Mutating a minibinder against a major intrinsic protein

The surface this binder covered was a mostly hydrophobic patch of helices, with a tyrosine at one end and a lysine at the other. It belonged to a major intrinsic protein from a viral metagenome.

The target: MLPYIAEFLGSLLFFGTIAFSGNVVYVIASFAVVQGLIGKISGGHINPAVSLWAWGSGKIPTATLGMYVAAQVGAALTVVMLQSVA

The starting binder, with 76 residues and three helices: SPNLKIVFKNLDKLRDKIADLGEKGDEESDMKAIRIIIKASVALIKIMKKTSDPDEIAARLAASLSEIVAEAEADN

Modelled complex:
Amino acid sequence: MLPYIAEFLGSLLFFGTIAFSGNVVYVIASFAVVQGLIGKISGGHINPAVSLWAWGSGKIPTATLGMYVAAQVGAALTVVMLQSVA
Amino acid sequence: SPNLKIVFKNLDKLRDKIADLGEKGDEESDMKAIRIIIKASVALIKIMKKTSDPDEIAARLAASLSEIVAEAEADN
């Protein structure tokens, strides 16, 4: 459960930084923080394309791909909702 | 940059603590790991609201992560 929550929270921070910051320094900083925090427990994918690549390369099973993508997409939709009320 | 070295040192410490908590696998340890992730995320968000200067971001992040490391090490 922890790796899927980590992918959600990491994606939320990264996507939120992109959406609300508009500053490449913050985007880079958020990526570094995310990788440093969750890289060992989830792999720090925070991107459906990265998870798809990992699955296609035999690094993760299909169930993990599905859960990671759900967490990452859920984070993206959460950011969209936050933008609508800001 | 001495502040960036501190940032990465603290991130390495938090990464190891989070991994150790996840390895235990019980709900309490997982919740401690989640709290650390949230605290570090909120700290970065607060810094981004205060400044756009990369040097100030690094300095403030170094300090905030040091506090989070200290709290995590004290919370056994």

Every structure and binding change here was computed, not measured. Each round mutated the baseline, meaning the best design so far.

1. We begin with p.Ile34Tyr, in the binder's second helix, where isoleucine rested against target Leu2 and Ile5. Predicted binding was greatly diminished. The mutant could not be placed reliably on the target; perhaps the ring was too bulky.

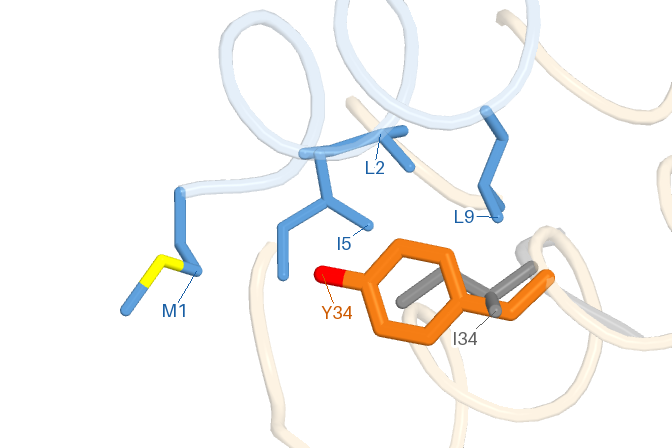
Here is p.Ile34Tyr, with the old side chain gray, the new one orange, and target Met1, Leu2, Ile5 and Leu9 blue. Each close-up shows one of several predicted models, with close polar atoms joined by dashes; the description keeps to bonds found in a majority of the models.

2. In the same helix, p.Met48Val replaced a methionine that touched target Thr17 and Tyr26 and made a backbone hydrogen bond to the latter. Taken alone, this variant was predicted to bind far less tightly. No dependable complex emerged, but short, branched valine plausibly lacked methionine's reach.

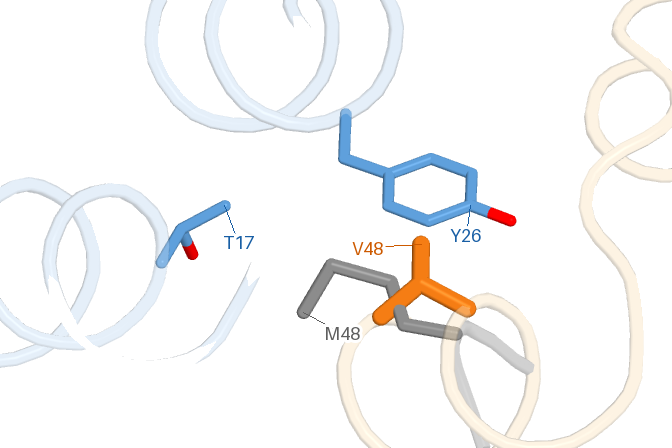
Binder p.Met48Val beside target Thr17 and Tyr26.

3. Next, p.Ala33Leu enlarged a second-helix alanine lying against target Leu2. My reading of the prediction is that it weakened binding severely. The binder's position became uncertain, so crowding is only a guess.

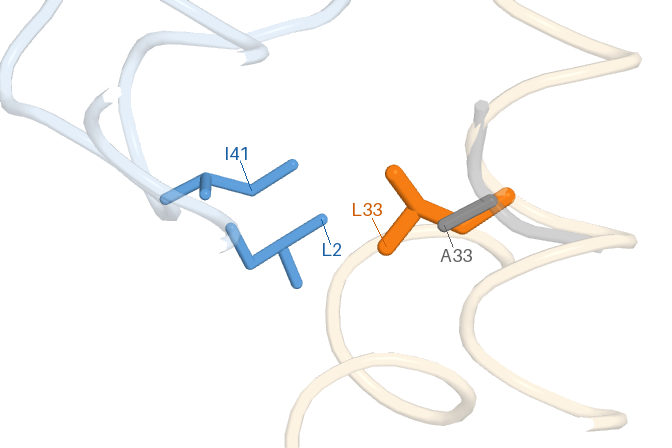
Binder p.Ala33Leu with target Leu2 and Ile41.

4. With p.Ile38Leu, a second-helix residue touching target Leu9 became its isomer. Predicted binding was roughly preserved, and the baseline stayed. Leucine still met Leu9. Binder Ile47 and Ile57 gained contacts while Leu44 and Ile45 lost some, possibly an even trade.

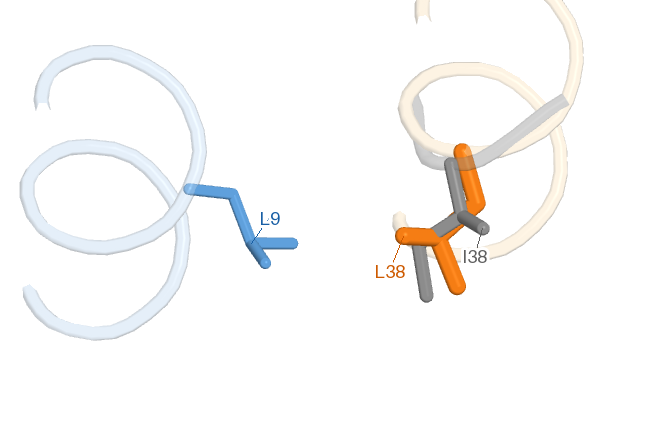
Binder p.Ile38Leu beside target Leu9.

5. In the loop after that helix, p.Ser52Thr altered a serine whose backbone hydrogen-bonded to target Tyr26. This variant was expected to bind about as tightly as the baseline, and was not kept. Threonine only grazed target Asn23 and Tyr26, suggesting that the bond was dispensable.

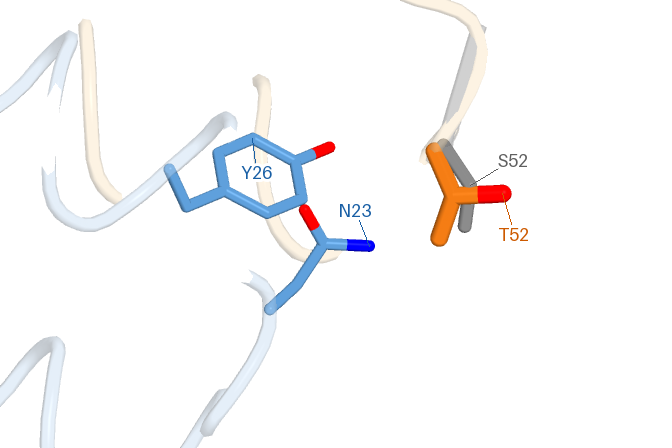
Binder p.Ser52Thr with target Asn23 and Tyr26.

6. Over in the first helix, p.Ala19Met lengthened a side chain next to target Lys40. Going by the prediction, it weakened binding sharply. Methionine may have lacked room, though there was no trustworthy structure to check.

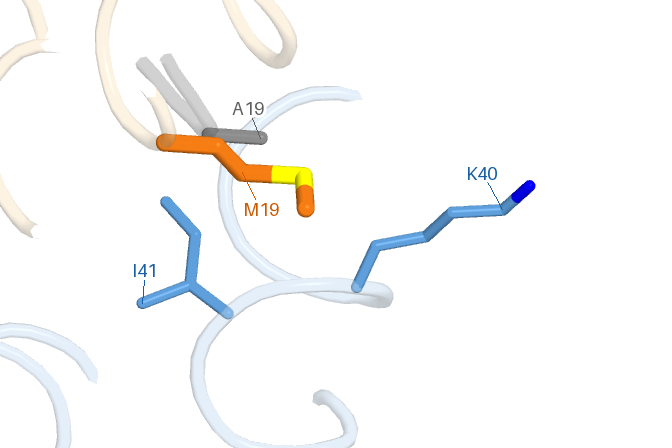
Binder p.Ala19Met near target Lys40 and Ile41.

7. One turn away, p.Arg15Thr removed an arginine that lay against target Gly36 and Lys40, close to the lysine's like charge. Modelled binding was diminished. Threonine hydrogen-bonded to the Gly36 backbone and still touched Lys40; binder Leu11 and Leu44 gained contacts, while Ile38 lost target Leu9. That loss, or threonine's poor fit in helices, may have outweighed any relief from repulsion.

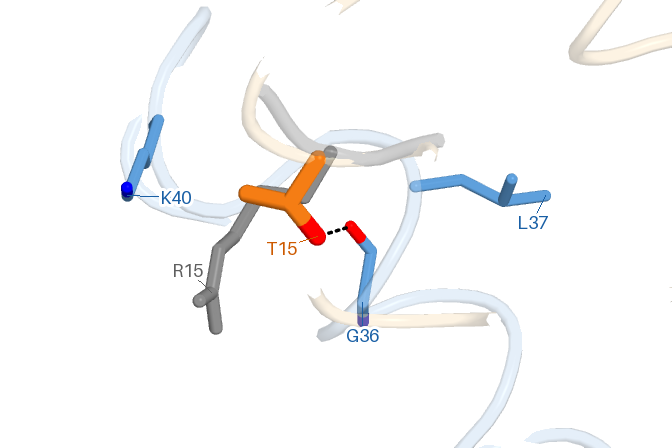
Binder p.Arg15Thr with target Gly36, Leu37 and Lys40.

8. The mutation p.Arg15Gln gave that same spot, beside target Gly36 and Lys40, a flexible, neutral side chain. By computation, it bound about as tightly as the baseline, which stayed. Glutamine retained both contacts, so removing the charge apparently bought little by itself.

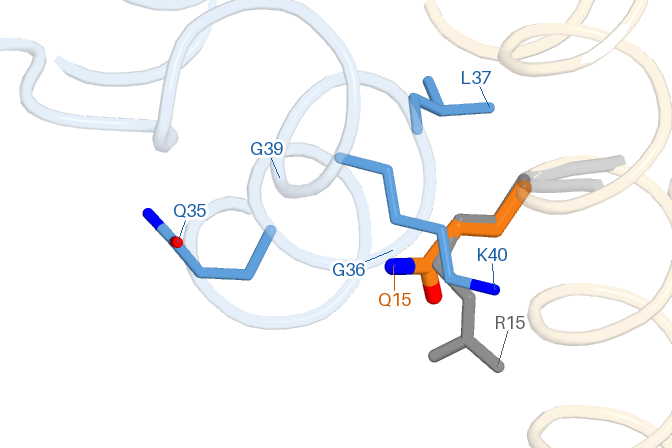
Binder p.Arg15Gln with target Gln35, Gly36, Leu37, Gly39 and Lys40.

9. The pair p.Asp16Ser/p.Ile18Val changed a first-helix aspartate salt-bridged to target Lys40 and an isoleucine touching target Leu37 and Ile41. I take the prediction to mean much weaker binding. The complex was too uncertain to interpret; lost charge pairing, reduced packing or both could have been responsible.

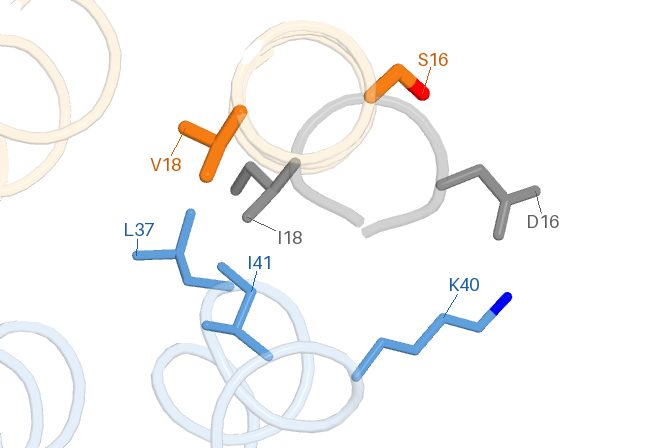
Binder p.Asp16Ser/p.Ile18Val with target Leu37, Lys40 and Ile41.

10. In the second helix came p.Ser41Pro/p.Leu44Thr. Both original residues touched target Leu13, and the leucine also reached target Ser30 and Val33. Predicted binding was greatly diminished, with no credible bound arrangement. Proline may have disrupted the helix, or threonine thinned the hydrophobic face; this round could not separate them.

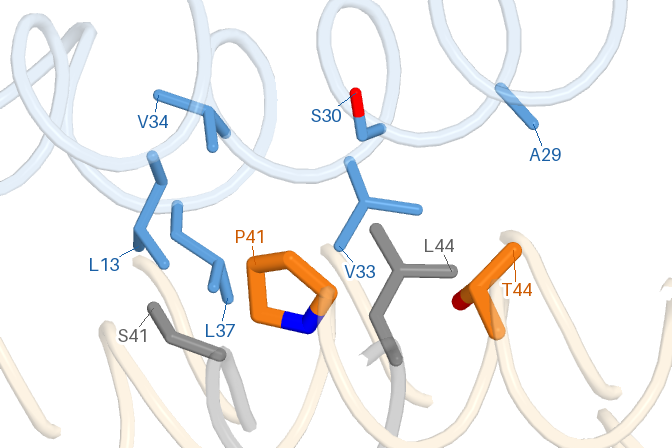
Binder p.Ser41Pro/p.Leu44Thr with target residues including Leu13, Ser30 and Val33.

11. With p.Arg15His, a ring replaced the arginine beside target Gly36 and Lys40. Taken alone, it was expected to bind far less tightly. No reliable contacts were available, but given the threonine and glutamine results, I suspect that bulk near the backbone fitted poorly.

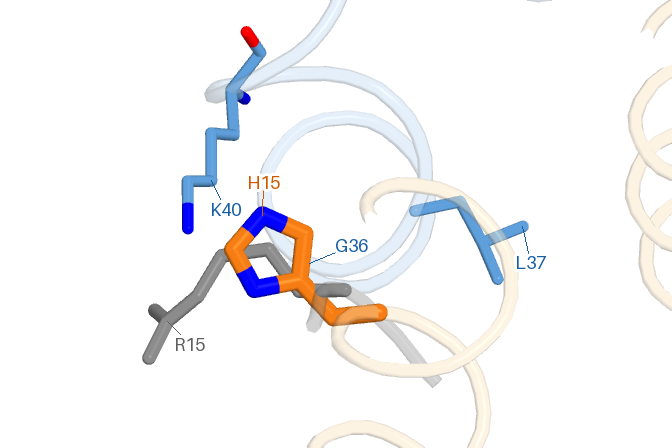
Binder p.Arg15His near target Gly36, Leu37 and Lys40.

12. Then p.Ser41Gln lengthened the second-helix serine touching target Leu13. My reading of the prediction is that it strengthened binding greatly, and it became the baseline. Glutamine kept Leu13 and hydrogen-bonded to the backbone of target Leu9, while binder Leu44 picked up target Ala29. The longer side chain probably let its amide find a polar partner within an otherwise greasy surface.

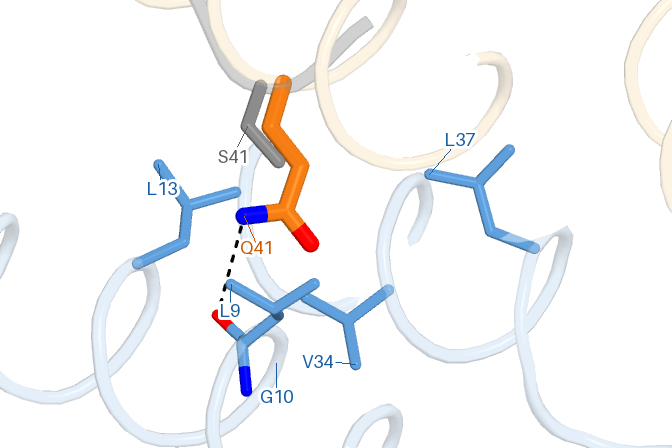
Binder p.Ser41Gln with target Leu9, Gly10, Leu13, Val34 and Leu37.

13. On that background, p.Leu44Tyr replaced a second-helix leucine contacting target Ala29, Ser30 and Val33. Computed binding was diminished. Tyrosine kept Ala29 and Ser30, reached target Leu13 and hydrogen-bonded to the target's Tyr26 backbone, but lost Val33. Leucine's nonpolar fit was perhaps worth more than the added bond.

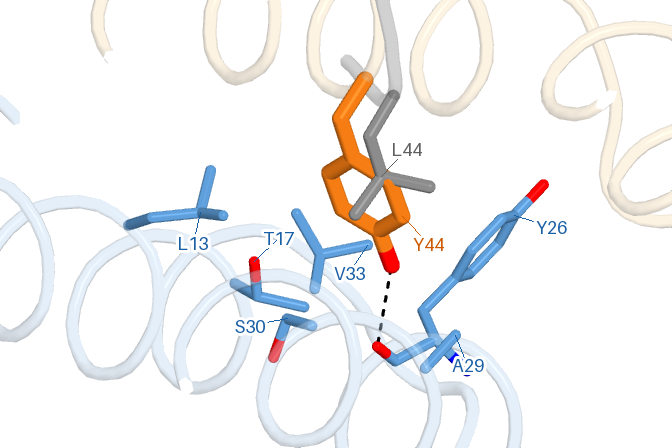
Binder p.Leu44Tyr with target residues including Leu13, Tyr26, Ala29 and Val33.

14. The pair p.Leu4Val/p.Ile57Leu changed a first-helix leucine without persistent target contact and a third-helix isoleucine against target Tyr26. Together they were predicted to bind more tightly, and both joined the baseline. Val4 stayed off the interface and Leu57 still met Tyr26, so these contacts neither explained the gain nor assigned the credit.

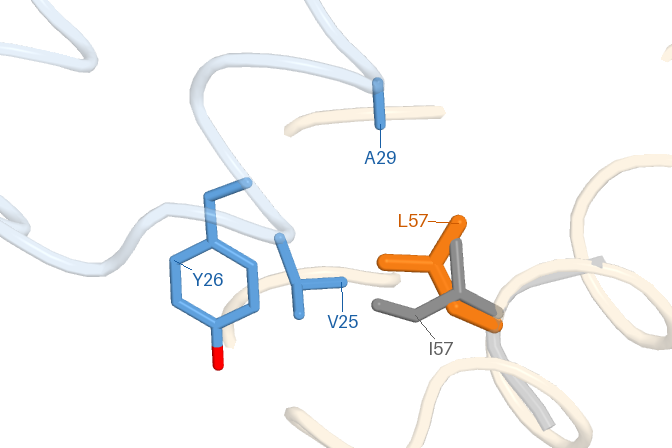
Binder p.Ile57Leu with target Val25, Tyr26 and Ala29.

15. With p.Arg15Gly, the first helix lost a side chain that by now leaned only on target Lys40. Going by the prediction, this strengthened binding, and it was carried forward. Glycine merely brushed target Gly36, Leu37 and Lys40. Binder Asp12 formed a salt bridge with Lys40, while binder Ala19 lost touch with it. Clearing space, beyond just removing charge, may have let the lysine reach the aspartate.

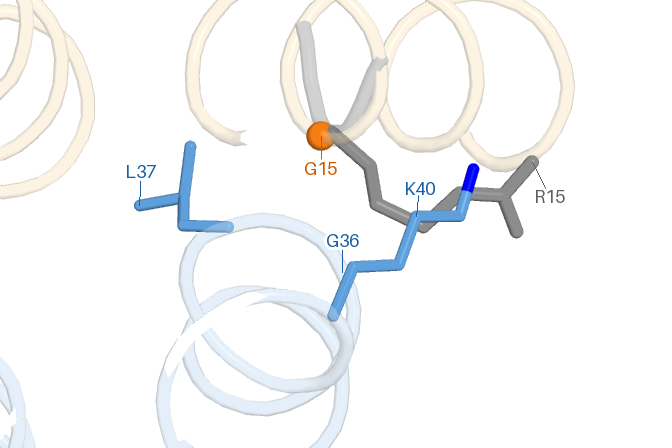
Binder p.Arg15Gly beside target Gly36, Leu37 and Lys40.

16. Back in the loop, p.Ser52Asp put a charge where serine now rested on target Tyr26. Predicted binding was essentially preserved, and serine stayed. Aspartate held the same contact and binder Leu11 gained target Leu37; the position again seemed tolerant.

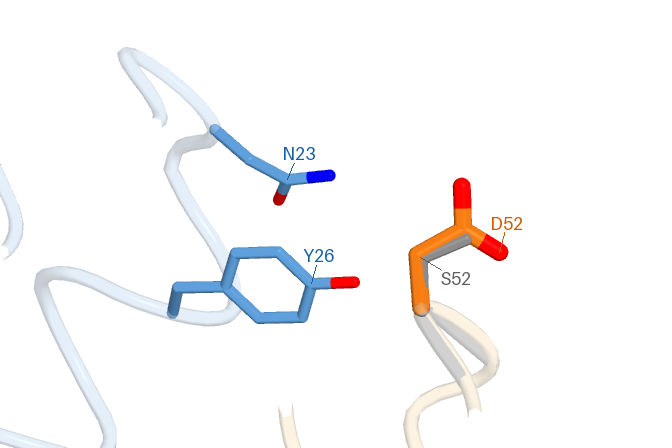
Binder p.Ser52Asp with target Asn23 and Tyr26.

17. The mutation p.Gln41Trp replaced the glutamine that bonded to the target's Leu9 backbone and touched its Leu13. This variant was expected to bind less tightly than the baseline. Tryptophan kept the bond and spread across target Leu9, Gly10, Leu13, Val33, Val34 and Leu37. However, binder Ile38, Ala40 and Ile45 lost their contacts, suggesting that the ring wedged its neighbors away.

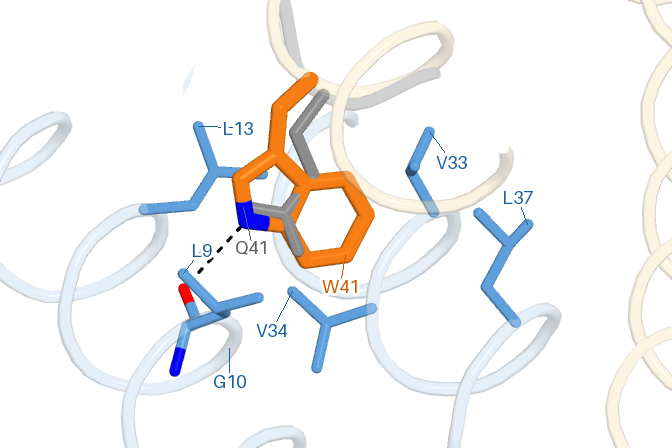
Binder p.Gln41Trp with target Leu9, Gly10, Leu13, Val33, Val34 and Leu37.

18. At the start of the first helix, p.Pro2Ile changed a proline with no lasting target contact. I read the prediction as leaving binding about unchanged, and the mutation was not kept. Binder Leu11 gained target Leu37, but isoleucine was presumably too distant to contribute.

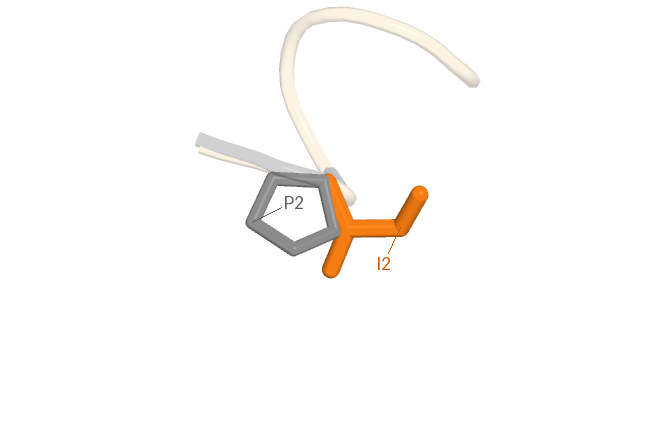
Binder p.Pro2Ile, with no target residue near enough to draw.

The best design came from round 15 and carried p.Leu4Val/p.Arg15Gly/p.Ser41Gln/p.Ile57Leu. Its interface was confidently modelled, and its predicted binding was far better than the starting design's.

Its sequence: SPNVKIVFKNLDKLGDKIADLGEKGDEESDMKAIRIIIKAQVALIKIMKKTSDPDELAARLAASLSEIVAEAEADN

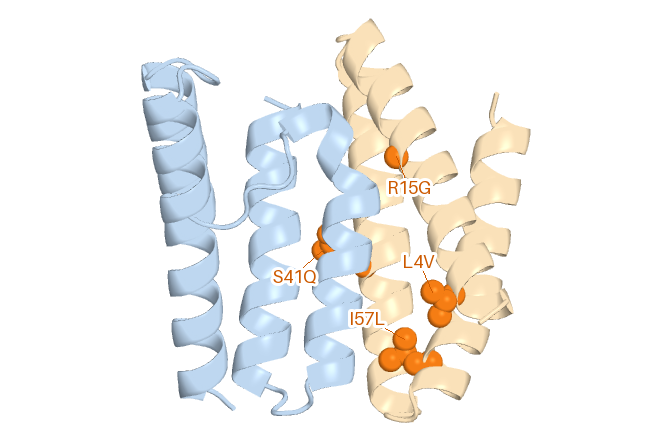
The whole final complex, with the target pale blue, the binder pale orange and the changed side chains as orange spheres.

So what did this target want? The predictions favored a hydrophobic second helix, with binder Ile34, Ile37, Ile38, Leu44 and Ile45 covering the target's aliphatic patch, supported by Leu11, Leu14 and Ile18 from the first. Within that face, they favored glutamine at position 41, apparently long enough to bond to the target backbone and slim enough to leave its neighbors seated. Around target Tyr26, the favored design kept a long Met48 and a nonpolar residue at 57. Around target Lys40, it offered acidic Asp12 and Asp16, with glycine at 15.

Binder positions 2, 38 and 52 tolerated the substitutions tried. The predictions argued against enlarging Ala19 or Ala33, shortening Met48, placing threonine or histidine at 15, or making the paired changes at 16 and 18 or 41 and 44. They also disfavored large aromatics at 34, 41 and 44, even where the ring made new contacts of its own.